# Fitting an antibody to the mixed surface of a DUF1508 protein

The site on this target, a DUF1508 domain-containing protein from Gammaproteobacteria, sets charged and polar side chains among hydrophobic ones along a helix and the neighbouring strand and loops. A binder has to cover the nonpolar surface without stripping water from polar groups and leaving them unpartnered. The binder here is an antibody Fv. Every structure and outcome below is computed, and none rests on a binding experiment.

Target sequence: MVMFWPVQQELNCINGDGSILGKIQFDAKHNTYVFSADNEQVVLSASEDASIKQKLAKLVSGHEIIPMQDDD

Starting design: VH: QITLKESGPTLVKPTQTLTLTCSFSGFSLLLTIYDVGWIRQPPGKALEWLALIDPLDRPSHTTSLKTRLTISKDTSKNQVVLTMTNMDPVDTATYYCARLDIPIITKTLYDMIWGQGTTVTVSS VL: ELVLTQPPSVSAAPGQKVTISCSGSSSKMRSLAISWYQQLPGTAPKLLIYDNNKRRSGIPDRFSGSKSGTSATLGITGLQTGDEADYYCGTYDSSVSGMVFGGGTELTVL

Predicted complex (target, then binder):
């Protein structure tokens, strides 16, 4: 039996004001999750930085997963 | 009131494997946002960076010692462990662990909390 | 591979000012943030300055840092005998996921 999994999954990182900070994506090349800032102007507060790092740690450890959305 | 304490043997014979443990008090390693690193200092000499383990459990090691070093987390014991193989008298040093705060966007050091250090002598 | 070079020693009298330099071997240093550490005799290092010029909480303002190009400087004014220590510059280099330290500078207060 062969199973096929989509490789591209992502989360938008949005602050309490609704501004997009960036996104978390699975990096299949390095088999890990990566945060990318939305643009060069993004500055994270200490709490925002901690939240994004903790989400990454939960995803890498398997405590959480990114829900897969159907392409259609 | 976060403290780090290094522990391990104070005397090691050449060729033996050194195992050092960094124990954390006032801070939990489980799903931590901080990096943990190891630094050594030979008597009367400069600080030398050894290895790091990041919040995603990814290790890195100084290039010159990469084949001799292993770093890991044991979250059940709240410890970070460093293993160094094939010890030699030149590896005699005080070994420190440290907790690093490295924000994800800037990727620059914002804080570093050091343990007290443990002295390891490598001698026949 | 980046090398940080510091003078081996500096000295000054109590109440005076001293500076300790930290020179990078590579233009890579231009994009890196420098930190400074104090190591009092028989103790672990402690962070003084991060991000080139920011003092860690609890560090008095007579300690200052600056960086220009591939050179960084730690300044200490109002020298006290308790400032006698080894001082290190360092940087976190994300391309290798590790710290680089300078060779250290021994400060003597005469």
């Amino acid at each position: 039996m062969v199973m096929f999994w989509p490789v591209q999954q992502e989360l938008n990182c949005i602050n309490g004001d609704g501004s997009i900070l960036g996104k978390i994506q699975f990096d299949a090349k390095h088999n890990t999750y990566v945060f990318s800032a939305d643009n060069e102007q993004v500055v994270l507060s200490a709490s925002e930085d901690a939240s994004i790092k903790q989400k990454l740690a939960k995803l890498v450890s398997g405590h959480e997963i990114i829900p897969m959305q159907d392409d259609d | 009131q976060i403290t780090l304490k290094e522990s391990g043997p104070t005397l090691v014979k050449p060729t033996q494997t050194l195992t050092l443990t960094c124990s954390f008090s006032g801070f939990s390693l489980l799903l931590t946002i901080y990096d943990v690193g190891w630094i050594r200092q030979p008597p009367g000499k400069a600080l030398e960076w050894l290895a790091l383990i990041d919040p995603l459990d990814r290790p890195s090691h100084t290039t010159s010692l990469k084949t001799r070093l292993t770093i890991s987390k044991d979250t059940s014991k709240n410890q970070v462990v460093l293993t160094m193989t094939n010890m030699d008298p030149v590896d005699t040093a005080t070994y420190y662990c440290a907790r690093l705060d490295i924000p994800i966007i800037t990727k620059t050091l914002y804080d570093m909390i050091w343990g007290q250090g443990t002295t390891v002598t490598v001698s026949s | 591979e980046l090398v940080l070079t510091q003078p081996p020693s500096v000295s000054a009298a109590p109440g005076q000012k001293v500076t300790i330099s930290c020179s990078g071997s590579s233009s890579k240093m231009r994009s890196l943030a420098i930190s400074w550490y104090q190591q009092l005799p028989g103790t672990a290092p402690k962070l003084l300055i991060y991000d080139n010029n920011k003092r860690r909480s609890g560090i008095p303002d007579r300690f200052s840092g600056s960086k220009s190009g591939t050179s960084a400087t730690l300044g200490i004014t109002g020298l006290q005998t308790g400032d006698e220590a080894d001082y290190y510059c360092g940087t976190y280099d994300s391309s290798v996921s590790g710290m680089v330290f300078g060779g250290g500078t021994e400060l003597t207060v005469l």

Residues are numbered sequentially along each chain, not by an antibody scheme. Each trial is compared with the running best, initially the starting design, which has no reliable modelled placement on the target.

## Trial 1: heavy I105T

Heavy I105T, in CDR-H3, is predicted to weaken binding and is set aside. Threonine keeps the branched shape of isoleucine but is smaller and carries a hydroxyl. Neither design settles into a dependable pose, so a need for hydrophobicity here is only an inference.

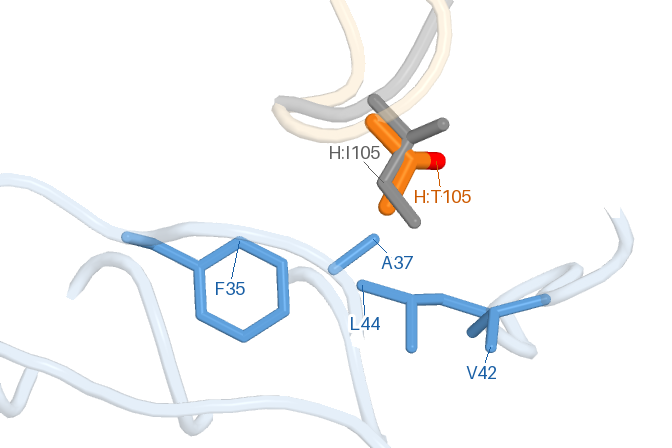
Heavy I105T, with the old side chain in gray, the new one in orange, and target Phe35, Ala37, Val42 and Leu44 in blue. Only one of the repeated predictions is pictured each time, with dashes for its possible hydrogen bonds; only those that persist from model to model count as bonds in the text.

## Trial 2: heavy I104V

Shortening the adjacent CDR-H3 residue with heavy I104V underperforms in silico, and heavy Ile104 stays. Valine is just one methylene smaller, which suggests that reach or volume matters. Without a trustworthy pose for either design, no particular contact explains the loss.

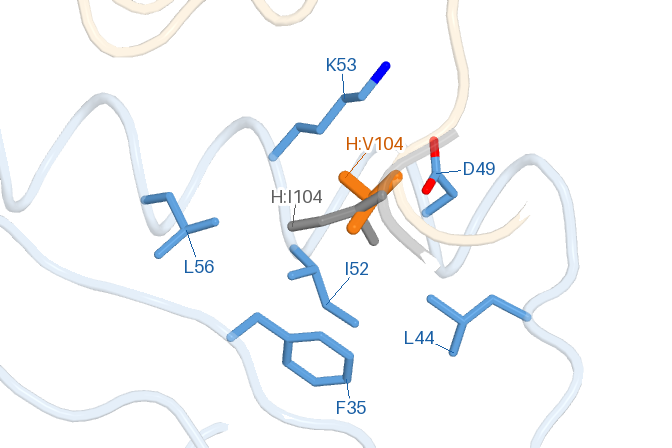
Heavy I104V with target residues including Phe35, Leu44, Asp49 and Lys53.

## Trial 3: heavy I105R

The mutation heavy I105R gives a predicted loss and is dropped. It replaces a compact hydrocarbon in CDR-H3 with a long, positively charged side chain that is costly to bury. That cost is a possible cause, although the placement of the antibody remains uncertain.

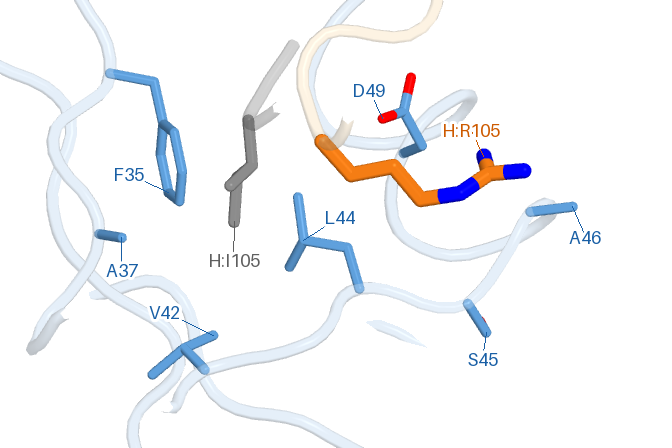
Heavy I105R with target residues including Phe35, Val42, Leu44 and Asp49.

## Trial 4: heavy L56M

In CDR-H2, heavy L56M leaves predicted binding about the same. The variant does take a defined pose, with heavy Met56 resting against target Leu56 and Val60, a natural setting for a flexible nonpolar side chain. The starting design offers no reliable contacts for comparison, and it remains the running best.

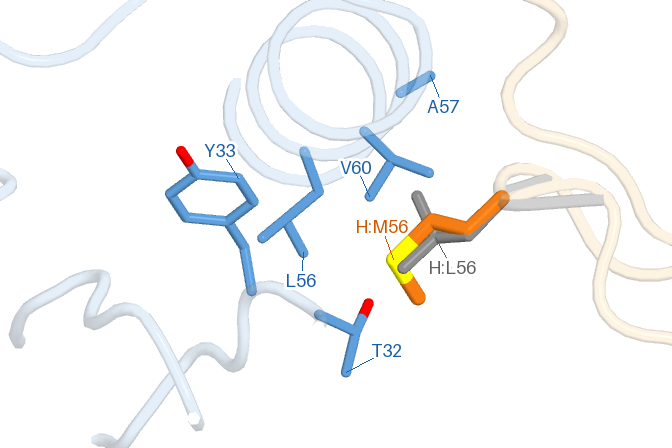
Heavy L56M with target Thr32, Tyr33, Leu56, Ala57 and Val60.

## Trial 5: heavy L56V

Heavy L56V makes no appreciable difference in silico. Like methionine, the smaller valine lies against target Leu56 and Val60 in a defined pose. The position appears to accept hydrophobic side chains of several shapes, and heavy Leu56 is retained.

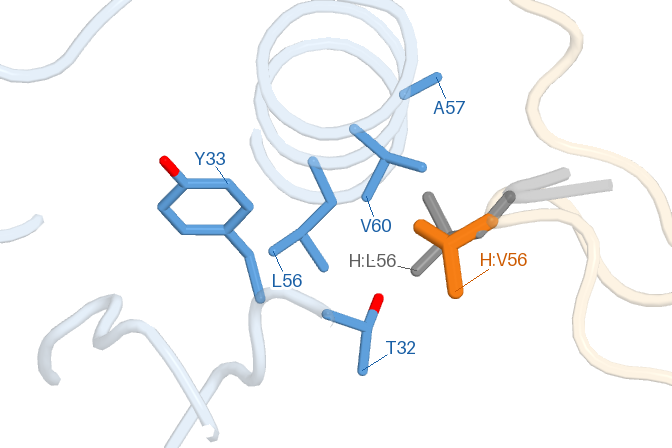
Heavy L56V with target Thr32, Tyr33, Leu56, Ala57 and Val60.

## Trial 6: heavy I33E

Placing an acid in CDR-H1 with heavy I33E is predicted to diminish binding, so the isoleucine stays. Glutamate offers less nonpolar surface, and its charge needs water or a partner. Either property could matter, but neither design is placed firmly enough to tell.

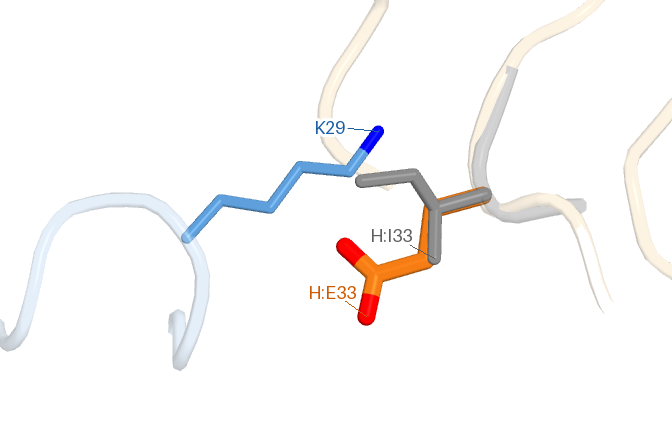
Heavy I33E with target Lys29, the old binder laid onto the new pose.

## Trial 7: heavy I105V

With heavy I105V, predicted binding is essentially unchanged, and the mutation is not carried forward. The pose is unresolved before and after. Still, valine is tolerated where the similarly sized threonine is not, which suggests that nonpolar character matters more at this CDR-H3 position than exact length.

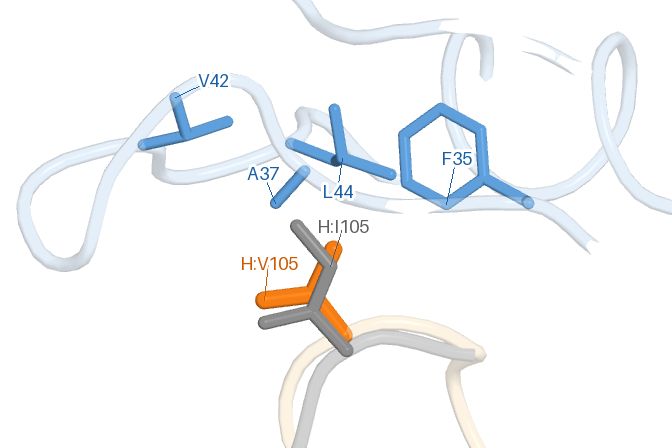
Heavy I105V with target Phe35, Ala37, Val42 and Leu44.

## Trial 8: heavy P103D

Heavy P103D underperforms the running best in silico and is discarded. Proline restricts the CDR-H3 backbone, whereas aspartate loosens it and adds a negative charge. Loop shape or electrostatics may be responsible, and there are no dependable contacts to separate the two.

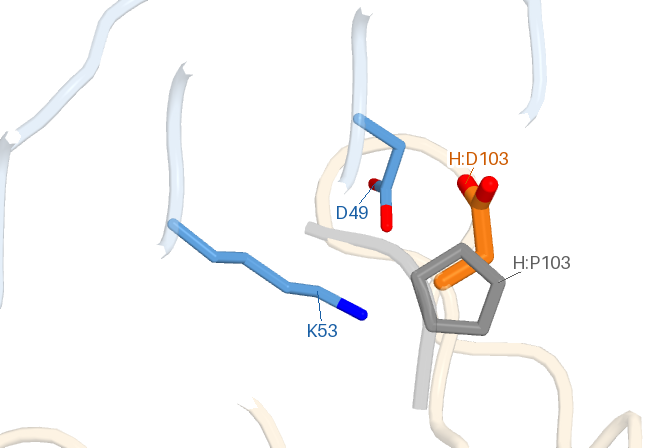
Heavy P103D with target Asp49 and Lys53.

## Trial 9: heavy Y110R

Heavy Y110R, in CDR-H3, is predicted to strengthen binding greatly, and the variant becomes the running best. With tyrosine the antibody has no settled placement. With arginine it adopts a pose in which heavy Arg110 forms a salt bridge to target Asp49.

Tyrosine cannot supply a positive charge to that carboxylate, so the new pairing plausibly anchors the loop. The arginine also sits near the positive charge of target Lys53, but any repulsion appears to be outweighed.

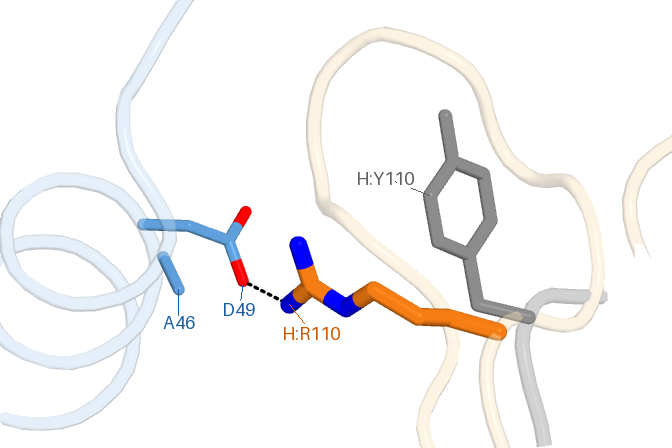
Heavy Y110R with target Ala46 and Asp49.

## Trial 10: heavy L29D, L31F and P55F with light V96L

Together, heavy L29D, heavy L31F, heavy P55F and light V96L produce a large predicted gain, and all four enter the running best.

In CDR-H2, heavy Pro55 has no persistent contact, whereas heavy Phe55 lies against target Lys53 and Leu56. An aromatic ring suits both the leucine and the hydrocarbon stem of the lysine. In CDR-H1, heavy Leu31 makes a backbone hydrogen bond to target Gln54 and meets target Ala57, Lys58 and His63, while heavy Phe31 holds no steady contact in this model. Heavy Asp29 only grazes target Gln54, where the earlier leucine has no lasting contact. Light position 96, in CDR-L3, engages the target with neither side chain.

Elsewhere, heavy Ile33 gains a backbone hydrogen bond to target Lys53, and heavy Arg110 is no longer close to that lysine's charge. These shifts and the new packing could all contribute, but no single mutation can be credited.

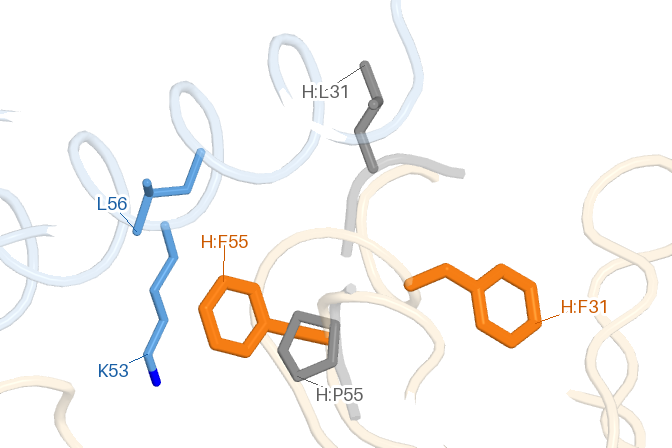
Heavy L31F and P55F with target Lys53 and Leu56, the old binder laid onto the new pose.

## Trial 11: heavy D29L

Restoring leucine with heavy D29L is predicted to boost binding, and the mutation is carried forward. The aspartate's glancing contact with target Gln54 disappears, and heavy Leu29 makes no stable contact of its own. Nearby, however, heavy Phe31 now packs against target Lys58 and His63, while heavy Asp101 loses a salt bridge to target Lys53.

The benefit therefore seems indirect, perhaps because leucine supports a CDR-H1 shape that presents the ring to the target. The result also implies that the preceding gain does not depend on heavy Asp29.

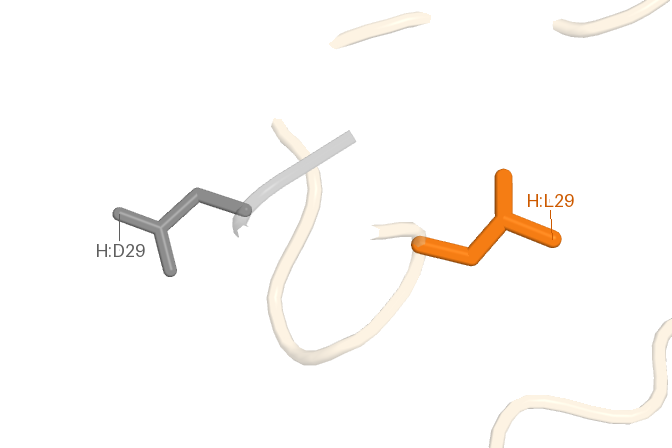
Heavy D29L, with the old binder laid onto the new pose and no target residue near enough to draw.

## Trial 12: heavy T32S

Heavy T32S is neutral in silico, so the running best keeps its threonine. Both side chains merely brush target Ala57 from CDR-H1. The methyl group that distinguishes them probably buries too little surface to matter.

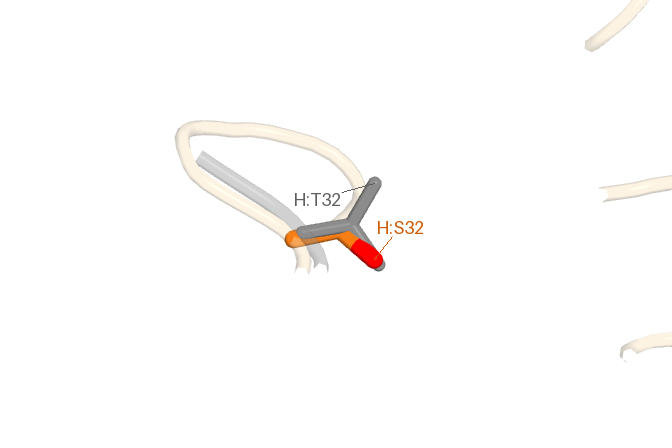
Heavy T32S, with no target residue close enough to be shown.

## Trial 13: heavy L56N

A predicted loss follows from heavy L56N, which is not kept. Heavy Leu56 covers target Leu56, Ala57 and Val60, whereas asparagine retains only the contact with target Val60. Its amide is close to leucine in size but poorly matched to this nonpolar patch. Since methionine and valine are tolerated, albeit in the starting design, polarity is the likelier cause.

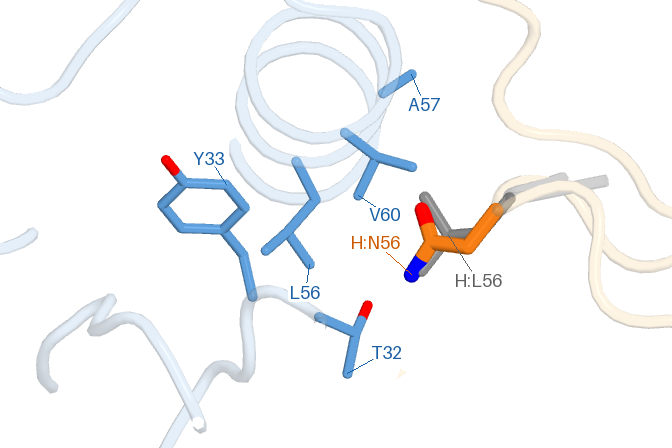
Heavy L56N with target Thr32, Tyr33, Leu56, Ala57 and Val60.

## Trial 14: heavy F31Y

Adding a hydroxyl through heavy F31Y leaves predicted binding level, and phenylalanine stays. Tyrosine preserves the packing against target Ala57, Lys58 and His63 and adds a hydrogen bond to that histidine. Such a bond may only replace those that both groups otherwise make with water, yielding little net benefit.

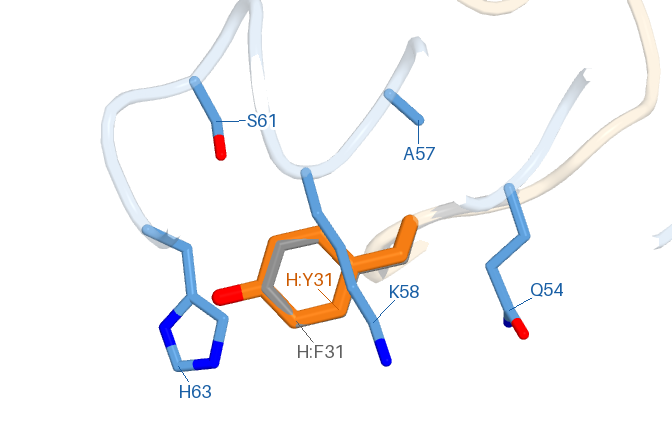
Heavy F31Y with target Gln54, Ala57, Lys58, Ser61 and His63.

## Trial 15: heavy F31L

Heavy F31L performs about as well as the running best in silico and is not adopted. Leucine meets the same target residues, Ala57, Lys58 and His63, and heavy Ile104 picks up a contact with target Leu56. An aromatic ring thus seems dispensable at heavy position 31, where a sizeable aliphatic side chain serves similarly.

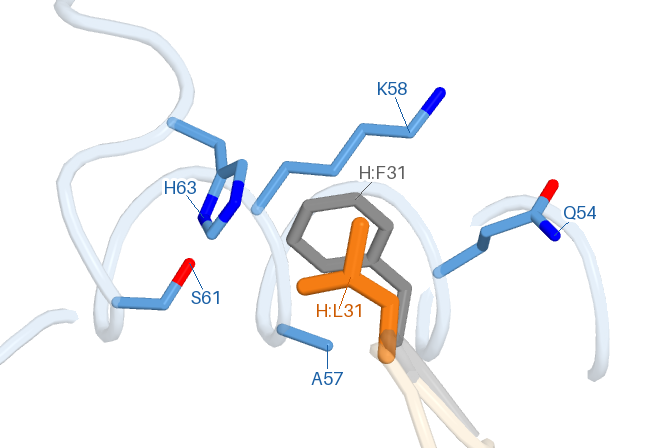
Heavy F31L with target Gln54, Ala57, Lys58, Ser61 and His63.

## The design with heavy L31F, P55F and Y110R and light V96L

The best design overall is the one from trial 11, carrying heavy L31F, P55F and Y110R and light V96L. It far outperforms the starting design in silico, and its interface is modelled with confidence.

Final design: VH: QITLKESGPTLVKPTQTLTLTCSFSGFSLLFTIYDVGWIRQPPGKALEWLALIDFLDRPSHTTSLKTRLTISKDTSKNQVVLTMTNMDPVDTATYYCARLDIPIITKTLRDMIWGQGTTVTVSS VL: ELVLTQPPSVSAAPGQKVTISCSGSSSKMRSLAISWYQQLPGTAPKLLIYDNNKRRSGIPDRFSGSKSGTSATLGITGLQTGDEADYYCGTYDSSLSGMVFGGGTELTVL

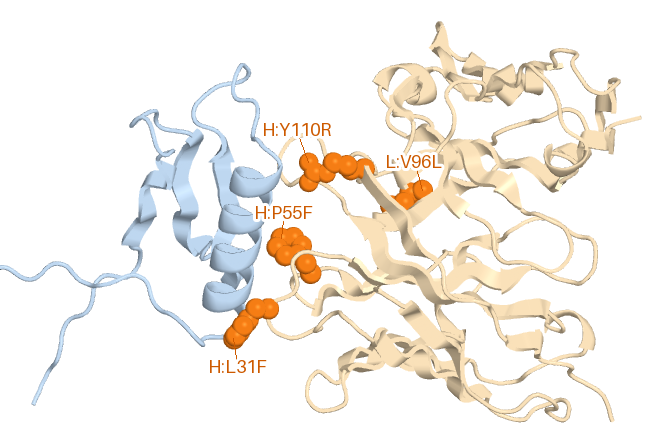
The whole final complex, with the target in pale blue, the binder in pale orange and the side chains that differ from the start as orange spheres.

## What this target wants from a binder

The predictions favor a largely hydrophobic heavy-chain surface with a positive charge facing target Asp49. Heavy Arg110 supplies that charge and gives the only large predicted gain from a lone mutation. Also in CDR-H3, heavy Ile105 covers target Phe35, Val42 and Leu44, and valine appears tolerable there. Heavy Ile104 lies against target Phe35 and Lys53 and is favored over valine. Backbone hydrogen bonds link heavy Ile104 to target Asp49, and heavy Ile102 and Ile33 to target Lys53.

Along the helix, the models favor nonpolar side chains: heavy Ile33 against target Ala50, Lys53 and Gln54, and heavy Leu56 against target Leu56, Ala57 and Val60. Heavy position 31 accepts phenylalanine, tyrosine or leucine. Heavy Phe55 adds packing, although its contribution, like that of light Leu96, is not tested alone. Heavy Asp101 sits near the like charge of target Asp49, with unknown effect.

The predictions argue against threonine or arginine at heavy position 105, asparagine at heavy position 56, and acids in place of heavy Leu29, Ile33 or Pro103. They favor keeping the packing positions hydrophobic and adding charge where the target offers an opposite one.